Designing a nanobody against a bleomycin resistance protein

A tryptophan sits in a loop of the bacterial bleomycin resistance protein, its broad ring just after a lysine and a proline. This was one end of the site approached by a 115-residue nanobody. All structures and binding outcomes here come from computed predictions, and none was measured.

The target sequence: MPNTIEFCHAIPVMPALDLSKAIAFYEQQLGFIKKFVYDDYVGISRGSVEVHLWLCNDPQIPENTSCRINVKNIEELYEEYWRANVIHPNGKLVVKPWGLKEFVILDLNRNAIHFAETVL

The starting nanobody: QVQLVESGGGLVQAGGSLRLSCAASGFTISGLPTAWYRQAPGKEREWVAAIIGSRDTTKYADSVKGRFTISRDNAKNTVYLQMNSLKPEDTAVYYCYVDGHRVYWGQGTQVTVSA

Predicted starting complex, target first:
Amino acid sequence: MPNTIEFCHAIPVMPALDLSKAIAFYEQQLGFIKKFVYDDYVGISRGSVEVHLWLCNDPQIPENTSCRINVKNIEELYEEYWRANVIHPNGKLVVKPWGLKEFVILDLNRNAIHFAETVL
Amino acid sequence: QVQLVESGGGLVQAGGSLRLSCAASGFTISGLPTAWYRQAPGKEREWVAAIIGSRDTTKYADSVKGRFTISRDNAKNTVYLQMNSLKPEDTAVYYCYVDGHRVYWGQGTQVTVSA
Repeated sequence: MPNTIEFCHAIPVMPALDLSKAIAFYEQQLGFIKKFVYDDYVGISRGSVEVHLWLCNDPQIPENTSCRINVKNIEELYEEYWRANVIHPNGKLVVKPWGLKEFVILDLNRNAIHFAETVL
Repeated sequence: QVQLVESGGGLVQAGGSLRLSCAASGFTISGLPTAWYRQAPGKEREWVAAIIGSRDTTKYADSVKGRFTISRDNAKNTVYLQMNSLKPEDTAVYYCYVDGHRVYWGQGTQVTVSA
């Protein structure tokens, strides 16, 4: 079999102003688990999704940072995050004209995370 | 300080017309997916008209096709919704929506269509 290039995953790398507090937020509020920790860089995951956090000292950078995470069973995830009190009023679950159902949260440093699922 | 400000809502008789405006400030809307949503009491917020893509392709929900027209004036940083042949079923709060790095919603403007 010839070797074929295969793109597997992308890993968002997002800023965090305090890595210990960020790990706690992602674990306790968002259901992620810690994968590795270095002094200025951390990996966290939930299911097959991995996110990295880098230590940042400029609060404007998280304010302008976002990522998108595709999920299955987005209604159940939305209910989980609603109960965890992390759903922002502007981030309500809605169907978009491009055929995705989406909601948005802001993490502790105001990075935006868009969760999306295709509407069949 | 990013804002979307809707205007143009009101009370109108069935068969009438209204034009909604949504002025954006603090960012440029050109090139960003833009939509009008509406929410009637007790119902979920639903999109009714959208502009997407680099050629400003328009899309409409089936319930408003042929009656509503979305447009955008990039020079004025403003999006519009022309609503014709209004029906009582169109009664709702109408929201302007723009999707970018963040999602932005306007405050909403009430449209009431009397029989």

Numbering runs sequentially along each chain, without an antibody scheme. At the start, the target's tryptophan, W98, lay against binder P33, I52 and D99, and its P97 against binder W47 and A50. Binder Y97 and D99 met the target's K96, while R102, in the nanobody's CDR3 loop, reached toward target P62, E63 and R110. Each trial changed the best nanobody so far, called the parent, and was compared with it.

Trial 1 changed I to L at position 52, K to R at 59, Y to F at 97 and D to W at 99. Predicted binding was weaker. Binder L52 and R59 kept the contacts of their predecessors, but F97 lacked the hydroxyl that had hydrogen-bonded to target K96, and W99 could not replace the salt bridge to it. Leaving that lysine without either polar partner may have been the cost.

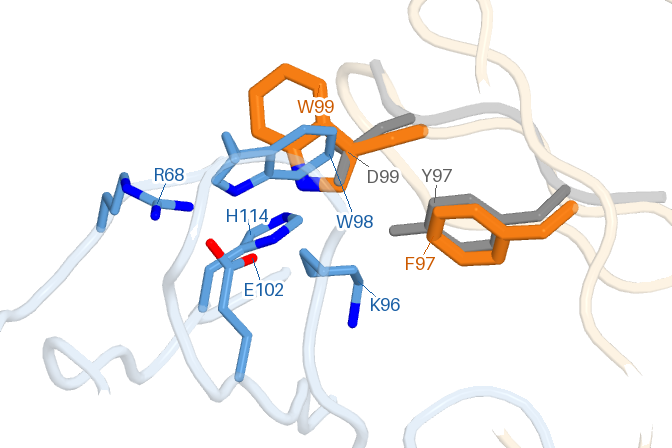
D to W at 99 and Y to F at 97 near target K96 and W98, with old side chains gray, new ones orange and target residues blue. Dashes in these pictures mark polar contacts in a single prediction; some don't hold up in repeat predictions, and the text doesn't count them.

Trial 2 changed Y to Q at position 97 and D to I at 99. Predicted affinity decreased sharply, and no reliable binding pose emerged. Both the ring and the negative charge beside target K96 had been removed, though without a pose their effects could not be traced.

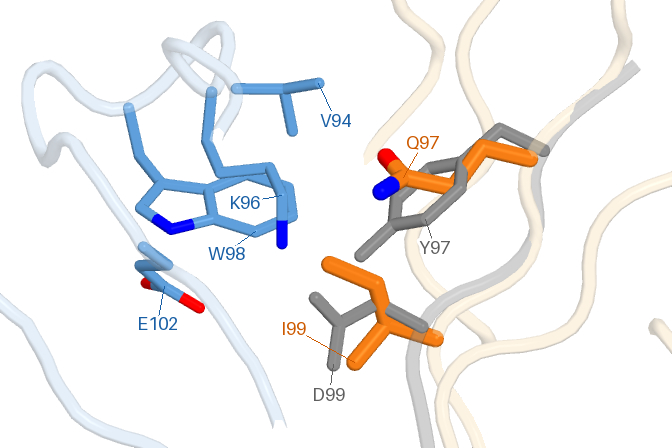
D to I at 99 and Y to Q at 97, overlaid on the parent's pose near target K96 and W98.

Trial 3 changed V to T at position 103 in CDR3, and predicted affinity increased. The valine had rested against target V104. Threonine is nearly the same shape but carries a hydroxyl, which formed a hydrogen bond to the backbone of target N90 and probably explains the gain. Binder R102 also picked up contact with target L106. This design became the parent.

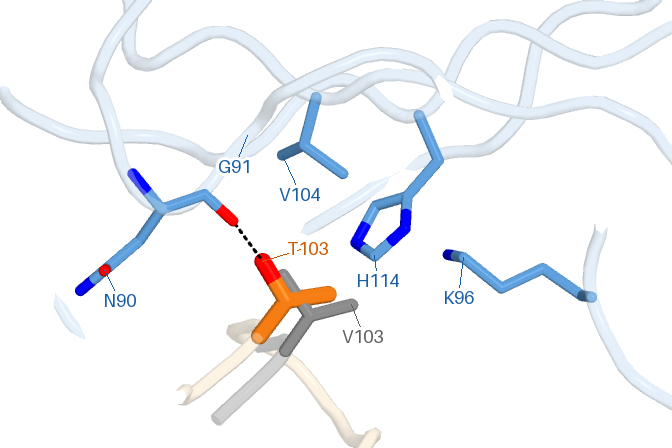
V to T at 103, with target N90, G91 and V104.

Trial 4 changed A to Y at position 35 in CDR1. The result was inferior by the score. The alanine had only grazed target P97, whereas the tyrosine pressed against both K96 and P97. However, binder P33 lost contact with target W98, and binder A50 and K59 lost their packing and hydrogen bond, respectively, to target P97. The large ring seems to have displaced its neighbors.

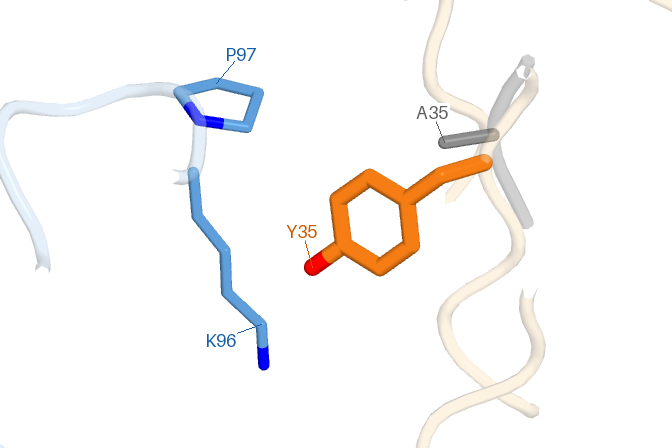
A to Y at 35, with target K96 and P97.

In trial 5, P became L at position 33, A became I at 35, H became Y at 101 and T became N at 103. This was expected to be a weaker binder. Binder I35 reached target K96 and P97, Y101 reached target N64, and N103 kept the bond to the target's N90 backbone. Meanwhile, binder K59 lost its hydrogen bond and D99 slipped off target W98. The new contacts apparently did not compensate, but no single change could be blamed.

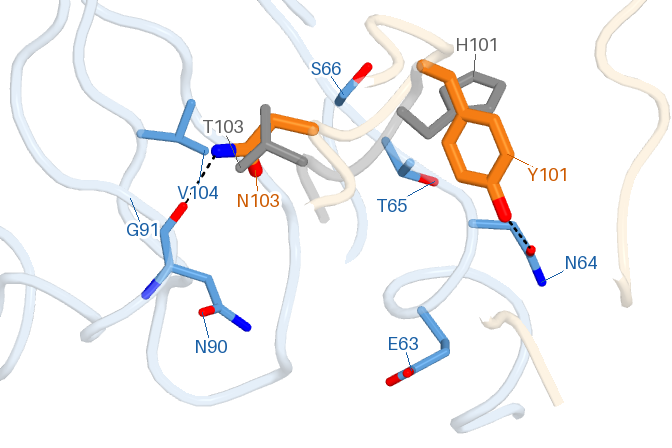
H to Y at 101 and T to N at 103, with target N64, S66, N90 and V104.

Trial 6 changed T to R at position 57 in CDR2, and predicted binding stayed about the same. Neither side chain made lasting contact with the target, so the added charge had no evident partner. The parent was kept.

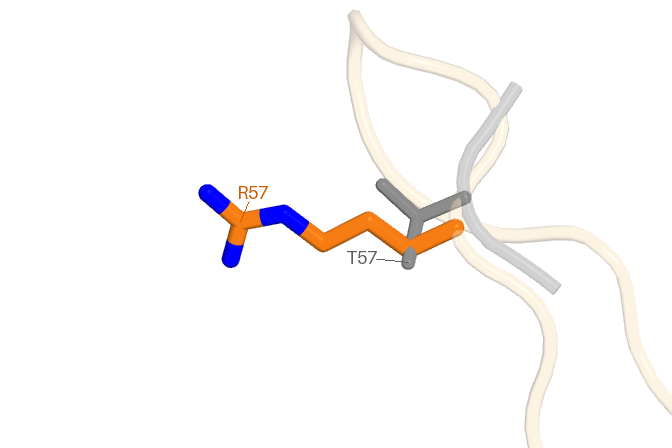
T to R at 57, with no target residue close enough to draw.

Trial 7 changed I to M at position 52, S to D at 54, D to S at 99 and H to P at 101. Predicted binding was much weaker. Binder M52 and S99 still touched target W98, and D54 stayed clear of the interface. The salt bridge to target K96 was gone, however, as was the side-chain bond from binder 101 to target S66. Either loss could have contributed.

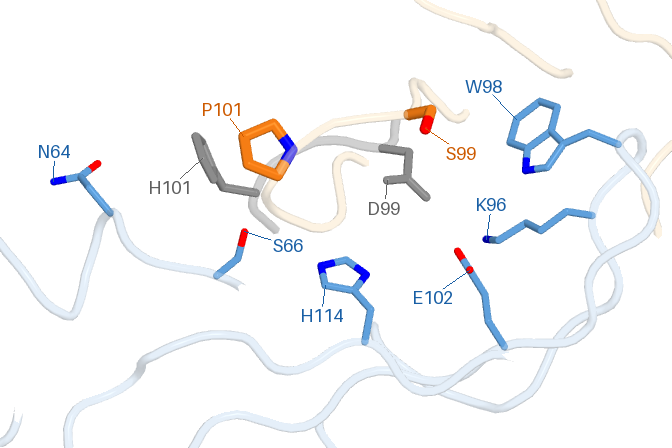
H to P at 101 and D to S at 99, with target S66, K96, W98 and H114.

Trial 8 changed A to G at position 35, Y to R at 97, H to K at 101 and R to K at 102. It was far inferior by the score, and the model could not place the nanobody with confidence. An arginine at binder 97 could repel target K96, and lysine offers fewer hydrogen-bonding groups than the arginine at 102 did, but both explanations are guesses.

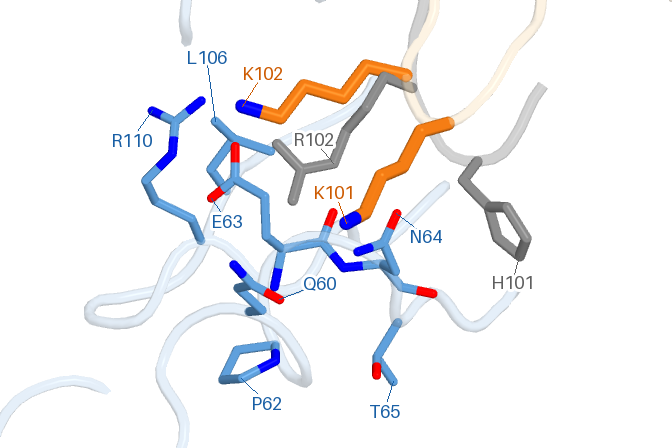
H to K at 101 and R to K at 102, overlaid on the parent's pose near target E63, N64 and R110.

Trial 9 changed G to N at position 31, A to V at 35, Y to F at 97 and H to D at 101. Predicted binding was stronger. Binder V35 made fuller contact with target P97 than alanine had, D101 preserved the bonds to target S66 and H114, and N31 had no steady partner. Binder R102 gave up a salt bridge to target E63 but gained a bond to the T65 backbone. Binder F97 still lay against target K96, so the tyrosine hydroxyl was evidently dispensable here, with D99 in place. The credit could not be divided, and all four changes were carried forward.

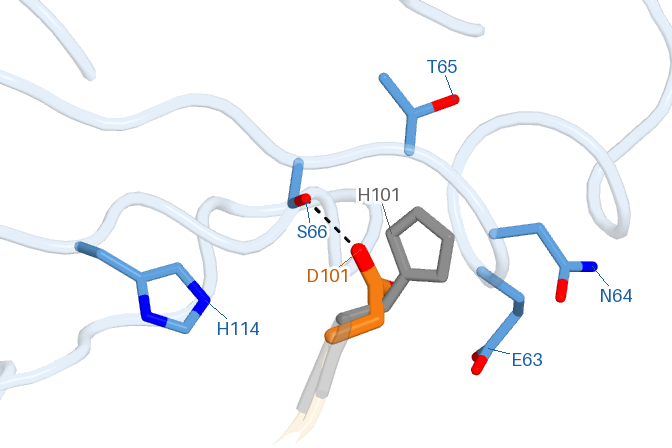
H to D at 101, with target N64, S66 and H114.

Trial 10 changed S to A at position 54 and T to R at 57. Predicted affinity was essentially unchanged. Both CDR2 positions remained out of steady contact with the target, and neither change was kept.

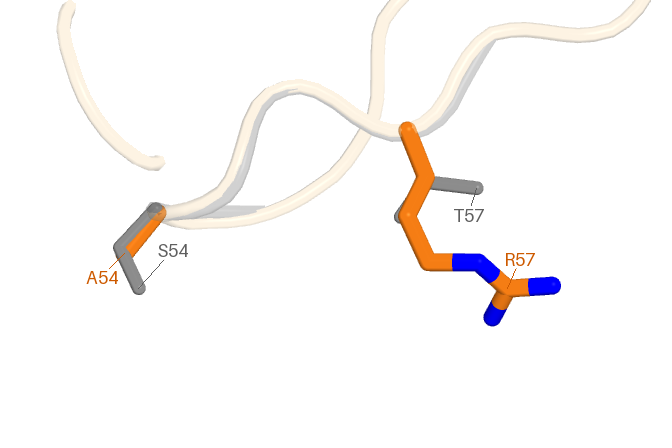
S to A at 54 and T to R at 57, with no target residue in drawing range.

Trial 11 changed R to L at position 102 alone, and predicted affinity fell steeply. The arginine had hydrogen-bonded to the backbone of target P62, E63, T65 and R110 while lying against L106 and A112. Leucine touched target H88, N90 and L106, but its side chain cannot form hydrogen bonds. Binder D101 also lost its bond to target S66. The arginine's long reach and polar tip appear to anchor this part of CDR3.

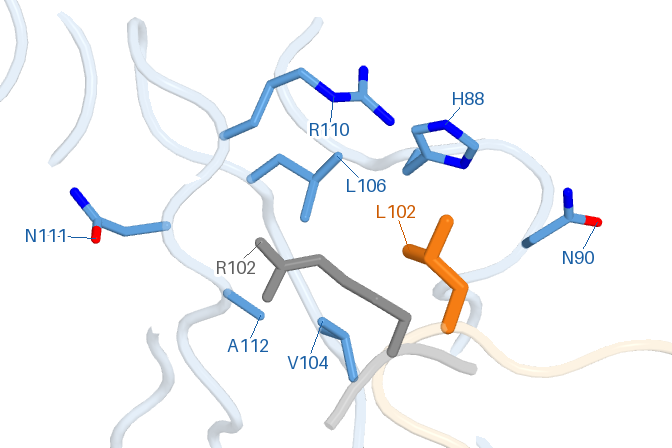
R to L at 102, with target H88, N90, L106 and R110.

Trial 12 changed T to R at position 57 on the current parent. The two designs were about level by the score. Once again the position had no steady target contact, and threonine stayed.

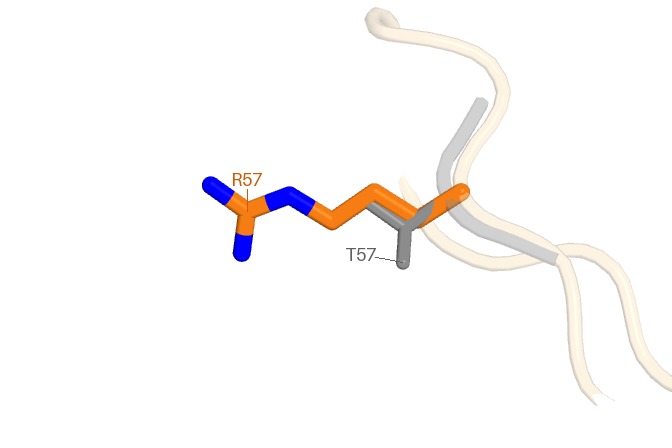
T to R at 57, with no target residue near enough to show.

Trial 13 changed F to W at position 97 and D to R at 101. The variant was expected to be a much weaker binder. The larger ring reached target W98 as well as K96, but binder D99 lost contact with both, including its salt bridge. Binder R101 met target N64 in place of S66 and H114. The bulkier pair may have pushed CDR3 out of position.

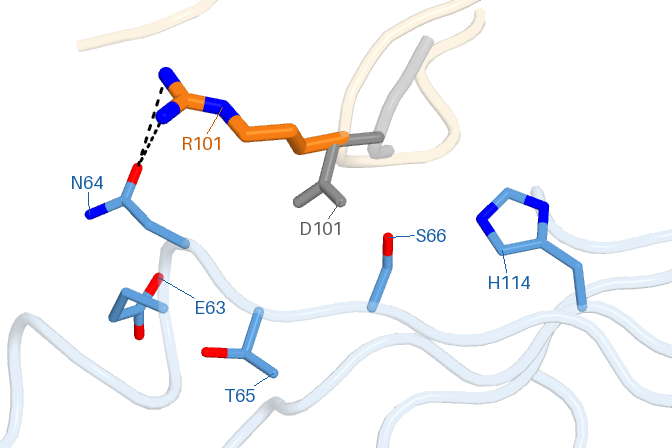
D to R at 101, with target N64, S66 and H114.

Trial 14 changed T to M at position 34 in CDR1 and S to A at 54. It was superior by the score and became the parent. Neither position made steady contact with the target before or after, so the contacts do not explain the gain. Alanine at 54 had been part of a neutral pair in trial 10, which hints at the methionine, but that change was never tested alone.

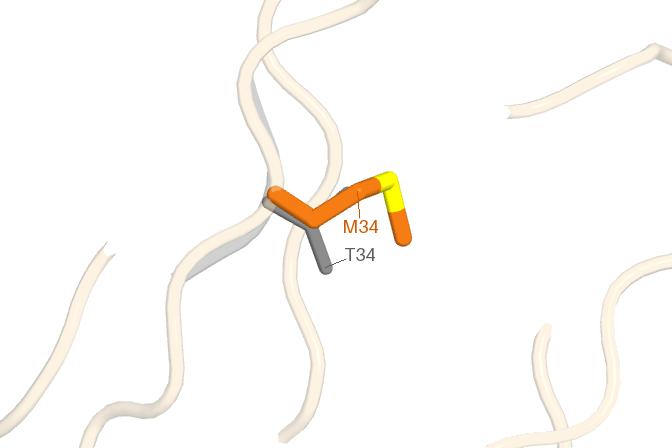
T to M at 34, with no target residue close enough to draw.

Trial 15 changed D to P at position 101 and T to V at 103. Predicted affinity decreased. Proline kept the backbone bond to target H114 but lost the one to S66, and valine returned to target V104 without the bond to N90. Binder R102 also let go of target T65 and L106. This agreed with trial 3 in suggesting that the threonine hydroxyl is useful.

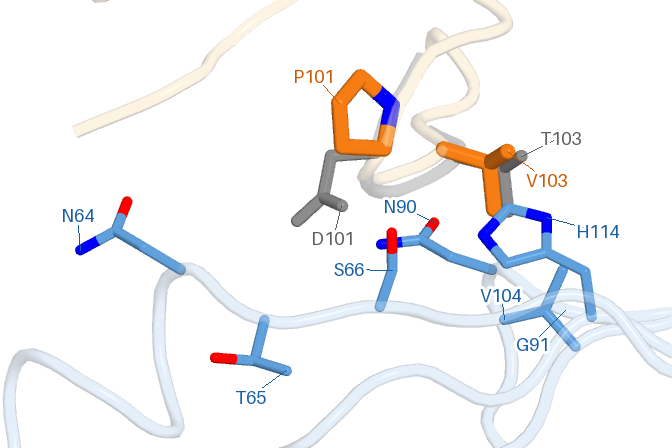
D to P at 101 and T to V at 103, with target S66, N90, V104 and H114.

Trial 16 changed Y to K at position 104, and predicted binding was far weaker. Both side chains only brushed target N90, yet binder D101 lost its bond to target H114, and binder R102 lost those to target P62 and T65. The tyrosine may matter indirectly, by supporting the shape of CDR3.

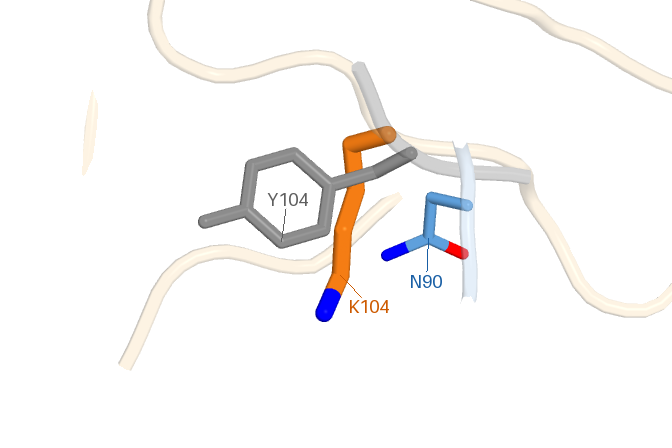
Y to K at 104, with target N90.

Trial 17 changed V to I at position 35, K to R at 59, G to D at 100 and R to I at 102. Predicted affinity dropped greatly. Binder I35 added contact with target W98, R59 lost the bond to target P97, and D100 stayed at the fringe of target H114. Binder I102 retained only the contact with target L106. Given trial 11, losing the arginine's backbone bonds was probably a major cause.

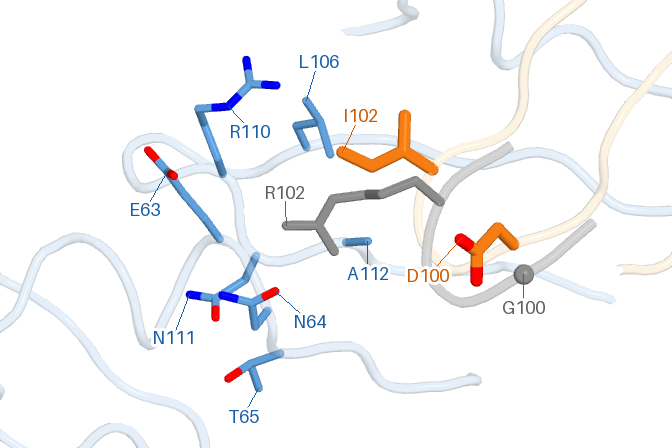
R to I at 102 and G to D at 100, with target E63, T65, L106 and R110.

Trial 18 changed D to A at position 99 and T to S at 103. The design was far inferior by the score. Alanine still touched target W98 but could not pair with K96, even though it spared the binder a like charge near target E102. Serine did not hold the bond to target N90 despite its hydroxyl, perhaps because threonine's methyl group helps orient it.

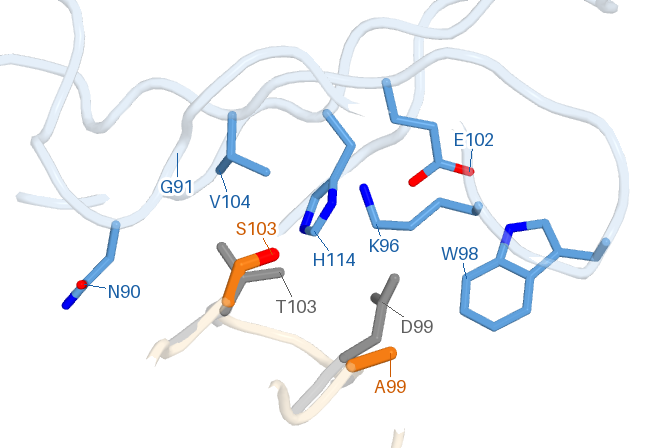
D to A at 99 and T to S at 103, with target N90, K96, W98 and E102.

Trial 19 changed P to H at position 33, A to G at 50, F to R at 97 and G to R at 100. Predicted binding was much weaker, with no dependable pose. The changes altered the binder's packing partners for target K96, P97 and W98 together and added positive charge near the lysine, so their effects could not be separated.

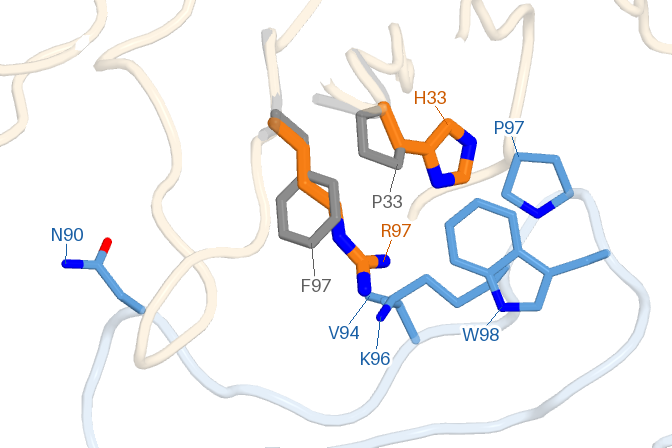
P to H at 33 and F to R at 97, overlaid on the parent's pose near target K96, P97 and W98.

The best design overall came from trial 14. It carried N31, M34, V35, A54, F97, D101 and T103, had a confidently modelled interface, and was far superior to the start by the score.

Its sequence: QVQLVESGGGLVQAGGSLRLSCAASGFTISNLPMVWYRQAPGKEREWVAAIIGARDTTKYADSVKGRFTISRDNAKNTVYLQMNSLKPEDTAVYYCFVDGDRTYWGQGTQVTVSA

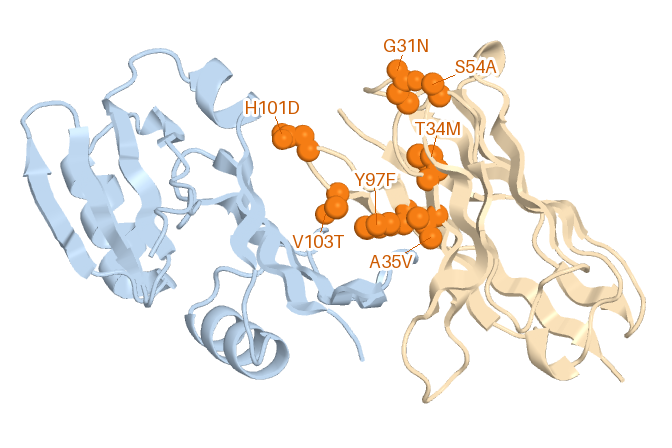
The final complex, with the target pale blue, the binder pale orange and side chains that differ from the start as orange spheres.

Against this target, the predictions favor a snug nonpolar surface around its P97 and W98, supplied by binder P33, V35, W47, A50 and I52, with K59 bonding to the proline's backbone. Valine fitted at binder 35, while designs with isoleucine or tyrosine fared worse. For the target's K96, they favor phenylalanine or tyrosine at binder 97 and aspartate at 99. Every design lacking that aspartate was predicted to bind more weakly, although each carried other changes too.

Elsewhere, the predictions favor hydrogen bonds from CDR3: arginine at binder 102 for the target backbone at P62, E63, T65 and R110, threonine at 103 for the backbone of target N90, and aspartate or histidine at 101 for target S66 and H114. Binder Y37 and W105, both untested, covered target V94. The changes to avoid are replacing binder R102, putting lysine in place of binder Y104 and, less certainly, adding bulk or positive charge beside the target's K96.